# A nanobody against a HigA family antidote protein

The surface we are looking at lies on an addiction module antidote protein of the HigA family, from an unclassified Stenotrophomonas. The binder, a nanobody, covered a helical stretch where acidic side chains sat beside hydrophobic ones, and reached across to a short polar loop and its flanking helices. Every structure and every verdict on binding here came from computation, with no experiment behind it.

The target sequence, which may be one domain of the protein: MNSRVHPKSTRRAPVTPPRSKQLLPPHPGDILSEDFMRPLKLSGRALACAIGVSPTRIATIASGKAAITADTAIRLGRYFDTSPWFWMNLQVRFDLESAQVQASETAGRILRYDSRGLPTW

The starting nanobody: QVQLQESGGGLVQPGGSLRLSCAASGTTSPILFMGWYRQAPGKERELVASILKRGYTDYAESVEGRFTISRDNVKNTLYLQMNSLKPEDTAMYYCRDLRNGSWGQGTQVTVSS

Residues are numbered sequentially along each chain, with no antibody numbering scheme. All mutations were in the binder, and each variant was built on, and compared with, the best design up to that point, which I'll call the parent sequence.

## CDR1 and the target's phenylalanines

Let's begin with F33W. This form of the binder was predicted to grip the target more tightly than the starting design, and it became the parent sequence. In CDR1, Phe33 had rested against the target's Phe36, Thr82 and Phe86. The larger tryptophan kept Phe36, gave up the other two and reached Phe80.

The whole pose shifted with it. The binder's Tyr56 met the target's Phe86, Asp58 gained a hydrogen bond to the Ser83 backbone, and Tyr37 moved its hydrogen bond from the backbone of Asp81 to the side chain. Meanwhile, the binder's Leu47 left Thr82 and its Leu52 left Ile31. The benefit may have come from this resettling as much as from the new ring.

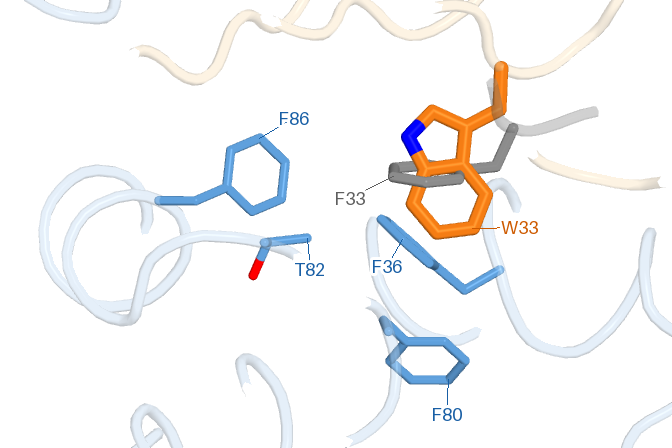
F33W beside the target's Phe36, Phe80, Thr82 and Phe86, with the old side chain in gray, the new one in orange and target residues in blue. Dashes in these pictures mark polar contacts in a single prediction; the text follows the consensus of the predictions, so the two can differ.

## CDR2 near the target's polar loop

Next came D58N, whose predicted binding trailed far behind that of the parent sequence. Asp58, in CDR2, had hydrogen-bonded to both the backbone and the side chain of the target's Ser83, while lying against that serine and Phe86. With asparagine, no reliable binding arrangement emerged. The two side chains are nearly the same size, but the amide is neutral and replaces an accepting oxygen with a donor group. That suggested the site depended on the carboxylate itself.

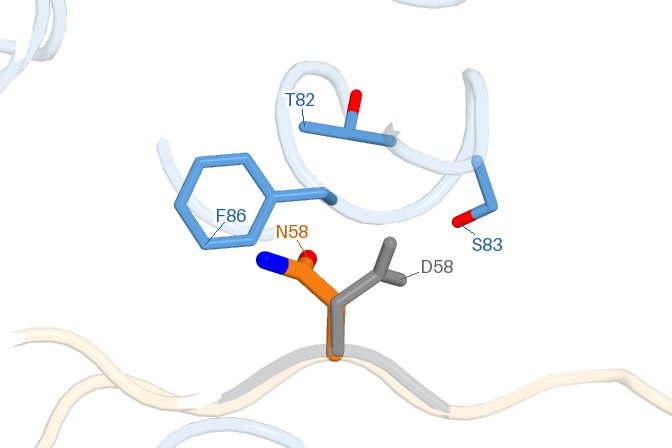
D58N, overlaid on the earlier pose, with the target's Thr82, Ser83 and Phe86.

Then we come to I51L, where the prediction was a large reduction in binding. Ile51, also in CDR2, had made no lasting contact with the target, yet the leucine variant could not be placed with confidence. Contacts don't explain this one. Perhaps moving the side chain's branch point disturbed the packing that supported the loop.

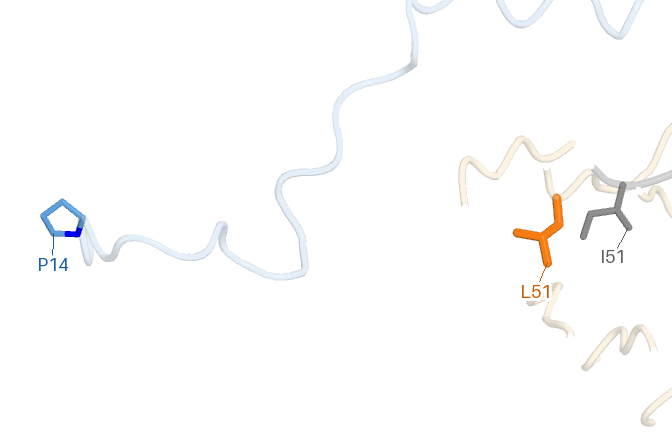
I51L, shown with the target's Pro14.

## CDR1 and CDR3 around the target's Pro39

For the double mutation L32D/R99F, predicted affinity was far higher than for the parent sequence, and both changes were carried forward alongside Trp33. In CDR3, Arg99 had lain against the target's Pro39 and Leu40. Phenylalanine kept those neighbors and added Phe36, a sensible match of an aromatic ring to a nonpolar patch. In CDR1, Asp32 touched Pro39 just as leucine had. Elsewhere, the binder's Trp33 picked up Thr82, and its Leu52 lost Phe86. Because the mutations arrived together, this variant alone could not tell us how to divide the credit.

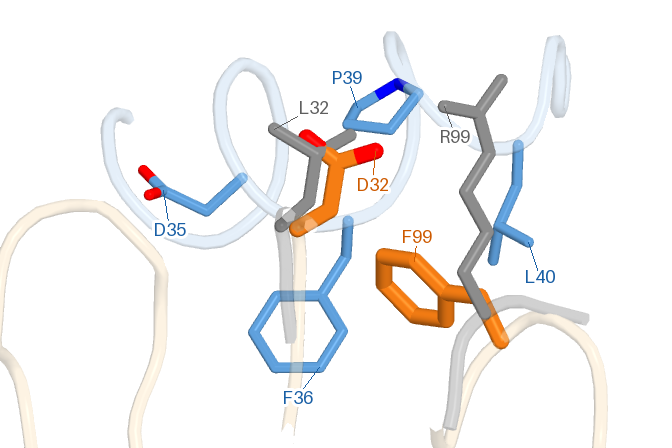
L32D/R99F with the target's Asp35, Phe36, Pro39 and Leu40.

## CDR2 and CDR3 across the helical face

Following L52K, computed affinity turned out much lower. The binder's Leu52, in CDR2, had been nestled against the target's Asp35 and Phe36, and the lysine variant found no convincing pose. You might expect a lysine to welcome a nearby aspartate. But this position also faced an aromatic ring, and the likely problem was the cost of burying a charge where a compact hydrocarbon had fitted.

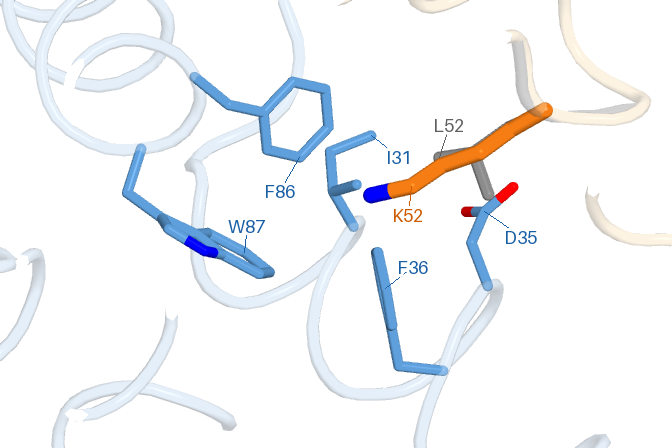
L52K, overlaid on the earlier pose, among the target's Ile31, Asp35, Phe36, Phe86 and Trp87.

The D58S/F99Q form was predicted to hold the target far less tightly than the parent sequence. Asp58 had supplied the hydrogen bonds to the target's Ser83, and Phe99 had covered Phe36, Pro39 and Leu40. With both replaced, the modelled complex was too uncertain to read. Serine is shorter than aspartate and uncharged, while glutamine puts a polar amide on a greasy surface. Either could have done the damage, and the pair did not separate them.

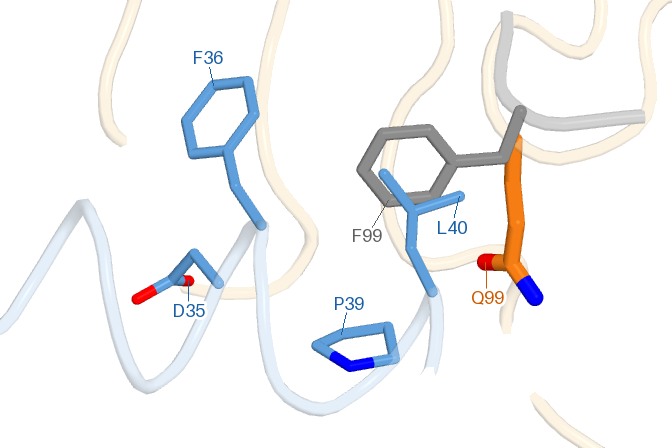
The F99Q mutation of D58S/F99Q, overlaid on the earlier pose, with the target's Asp35, Phe36, Pro39 and Leu40.

Modelled binding by the L52A variant fell plainly short of the parent sequence. Where leucine had pressed on the target's Asp35 and Phe36, alanine only grazed Asp35, and the binder's Trp33 traded Thr82 for Phe86. Taken with the lysine result, this suggested that position 52 needed nonpolar bulk. Leaving a gap there seemed to cost less than introducing a charge.

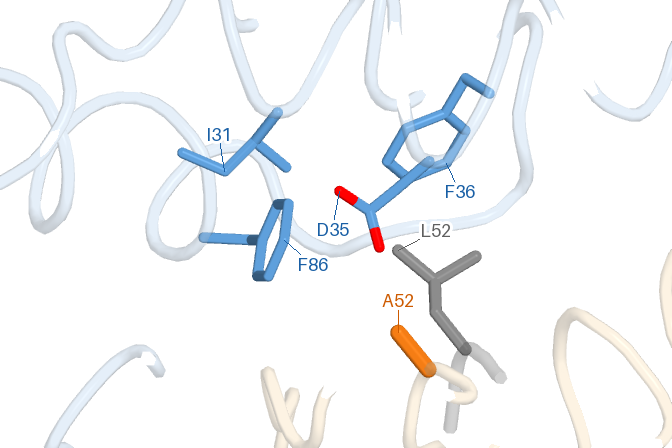
L52A with the target's Ile31, Asp35, Phe36 and Phe86.

With R54M, the predicted call was sharply reduced binding. Arg54, in CDR2, had formed salt bridges with the target's Asp30 and Asp35, which lay along the same helical stretch. Methionine is also long and flexible, but it has no charge to offer them, and the variant had no dependable pose. Length alone was apparently not enough.

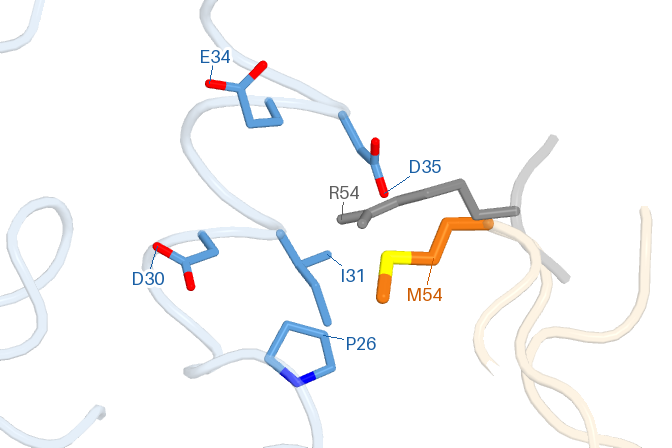
R54M with the target's Pro26, Asp30, Ile31, Glu34 and Asp35.

For F99L, expected affinity was far below that of the parent sequence. Leucine still touched the target's Pro39 and Leu40 but no longer reached Phe36, and the binder's Leu52 regained Phe86 without making up the difference. Notice that arginine at this position had also missed Phe36. The inference was that being hydrophobic did not suffice, and that the ring's reach and flat face mattered.

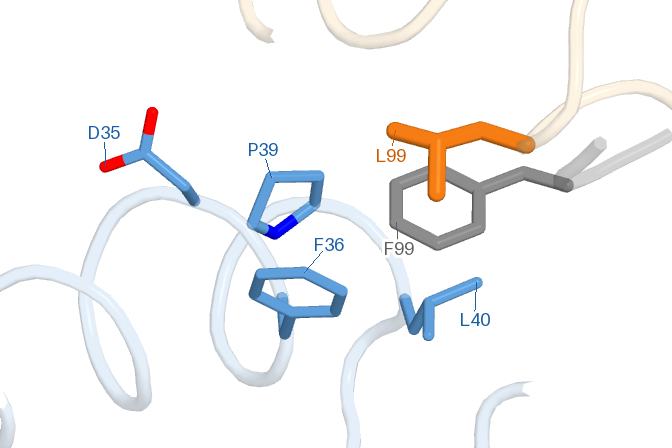
F99L with the target's Asp35, Phe36, Pro39 and Leu40.

After Y56H, predicted affinity came out much lower. Tyr56, in CDR2, had spread across the target's Ile31, Phe86 and Leu90, all of them hydrophobic. The histidine variant gave no trustworthy pose. Histidine is aromatic too, but its ring is smaller and more polar, so it probably made a poor cover for that patch.

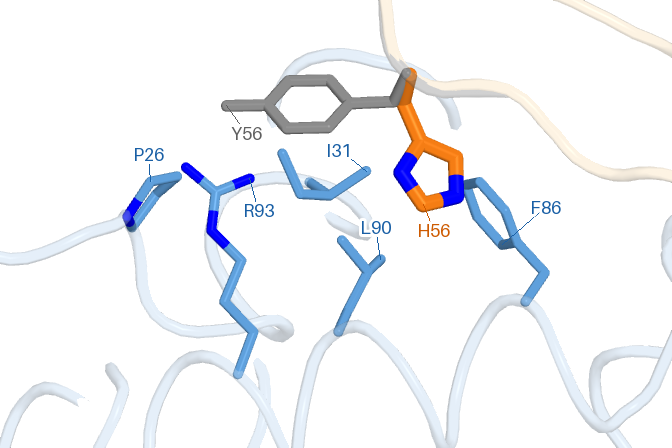
Y56H, overlaid on the earlier pose, with the target's Pro26, Ile31, Phe86, Leu90 and Arg93.

## The target's acidic pair

The R54K form of the binder had a far weaker predicted grip than the parent sequence. Lysine kept the positive charge, lay against the target's Asp35 and formed a salt bridge with it, but the link to Asp30 was gone. Arginine ends in a broad guanidinium group that can donate hydrogen bonds in several directions. Lysine's compact amine apparently could not span both aspartates.

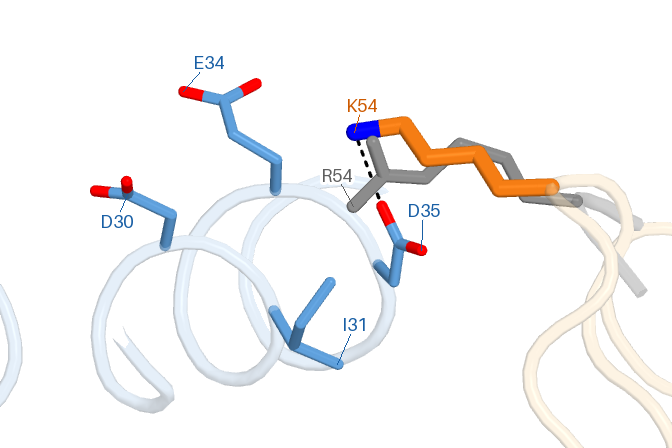
R54K with the target's Asp30, Ile31, Glu34 and Asp35.

Computed binding by the R54E variant also lagged far behind the parent sequence. This mutation reversed the charge that had paired with the target's Asp30 and Asp35, and no credible pose remained. Beyond losing the salt bridges, glutamate would presumably have been repelled by both aspartates, with the target's Glu34 close by as well.

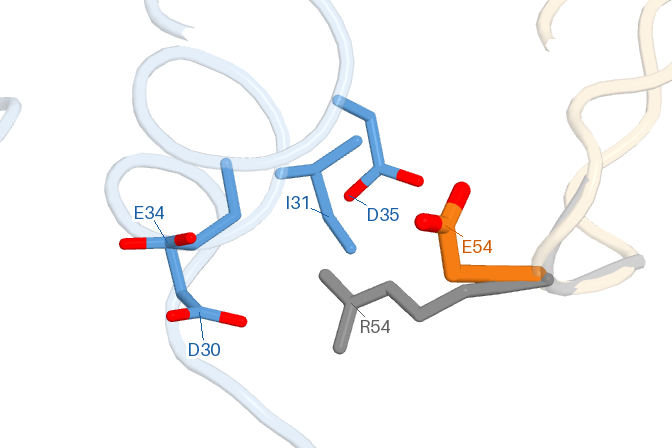
R54E, overlaid on the earlier pose, with the target's Asp30, Ile31, Glu34 and Asp35.

Turning to R54Y, the prediction was again a steep drop in binding. Tyrosine offered bulk and a hydroxyl in place of arginine's salt bridges, and the variant's placement on the target was left uncertain. The replacements at position 54 thus told a consistent story: the site seemed to require both a positive charge and the geometry to share it between the target's Asp30 and Asp35.

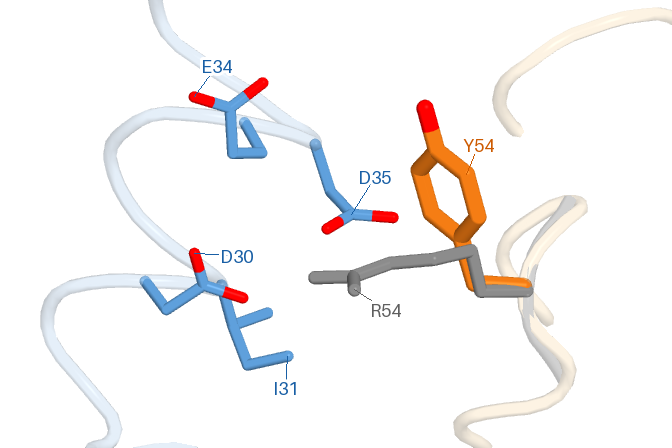
R54Y, overlaid on the earlier pose, with the target's Asp30, Ile31, Glu34 and Asp35.

## Beside the target's Ser83

For D58W, modelled affinity was far lower than for the parent sequence. The target's Phe86 might have seemed an inviting partner for tryptophan, but the variant yielded no well-defined complex. The indole could not accept hydrogen bonds from Ser83 as aspartate had, and it may also have crowded the loop. Every variant that changed position 58 had removed the carboxylate, and each had fared badly.

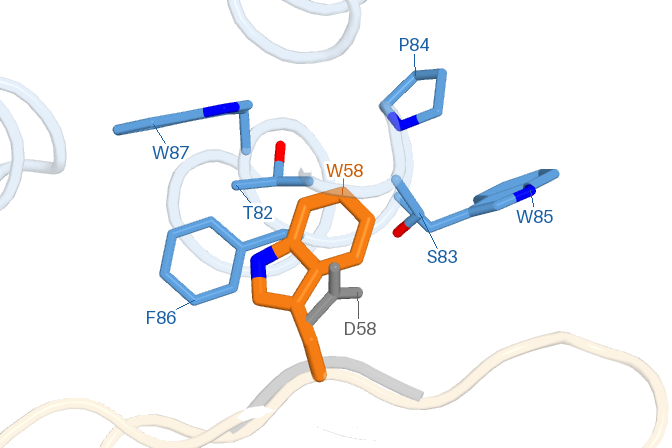
D58W, overlaid on the earlier pose, with the target's Thr82, Ser83, Pro84, Trp85, Phe86 and Trp87.

## CDR1 between the target's helix and loop

Following D32L, which restored the starting residue, predicted affinity proved much lower. Both side chains touched the target's Pro39, so the contacts offered no explanation. The variant did isolate one half of the earlier double mutation, showing that Asp32 mattered when Phe99 was present. An effect on the shape of CDR1, or a preference for a polar group at a partly exposed position, was possible but unproven.

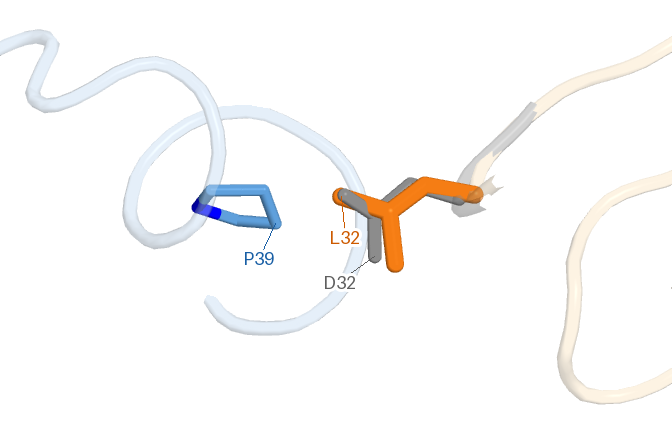
D32L with the target's Pro39.

The W33R form was predicted to grip the target more tightly than the parent sequence, and the mutation was kept. Trp33 had been sitting against the target's Phe36 and Thr82. Arginine let go of Thr82, stayed on Phe36 and formed hydrogen bonds to the backbone of Phe80 and Asp81. The binder's framework residue Leu47 also came into contact with Asp81. Arginine probably suited this boundary because its long stem could lie along a ring while its tip reached backbone carbonyls, which neither phenylalanine nor tryptophan had engaged.

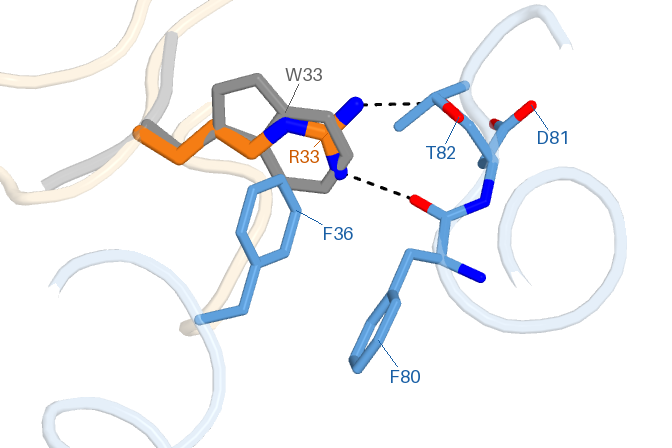
W33R with the target's Phe36, Phe80, Asp81 and Thr82.

## The whole interface

That variant was the best design overall. It differed from the start by L32D/F33R/R99F, its modelled interface was confident, and it was predicted to bind far better than the starting nanobody.

Its sequence: QVQLQESGGGLVQPGGSLRLSCAASGTTSPIDRMGWYRQAPGKERELVASILKRGYTDYAESVEGRFTISRDNVKNTLYLQMNSLKPEDTAMYYCRDLFNGSWGQGTQVTVSS

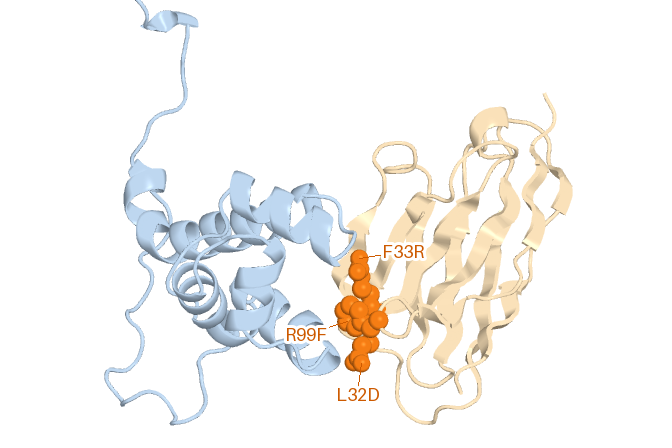
The final complex, with the target in pale blue, the binder in pale orange and the side chains that differ from the start as orange spheres.

So what did this target want from a binder? On its hydrophobic surface, the predictions favored well-fitted nonpolar side chains: Phe99 over the target's Phe36, Pro39 and Leu40, Leu52 against Asp35 and Phe36, and Tyr56 across Ile31, Phe86 and Leu90. Smaller or more polar substitutes at these positions were expected to weaken binding.

Around that surface, they favored specific polar partners: Arg54 for the target's Asp30 and Asp35, Asp58 for Ser83, and Arg33 for the backbone of Phe80 and Asp81, with the framework's Tyr37 also bonding to Asp81. They preferred Asp32 and Ile51 to leucine as well, for reasons the contacts did not reveal.

Finally, the predictions argued against putting lysine at position 52, removing the carboxylate at 58 or giving up arginine at 54. They also warned against assuming that a conservative mutation is safe here, since I51L, R54K and D58N each carried a large predicted cost.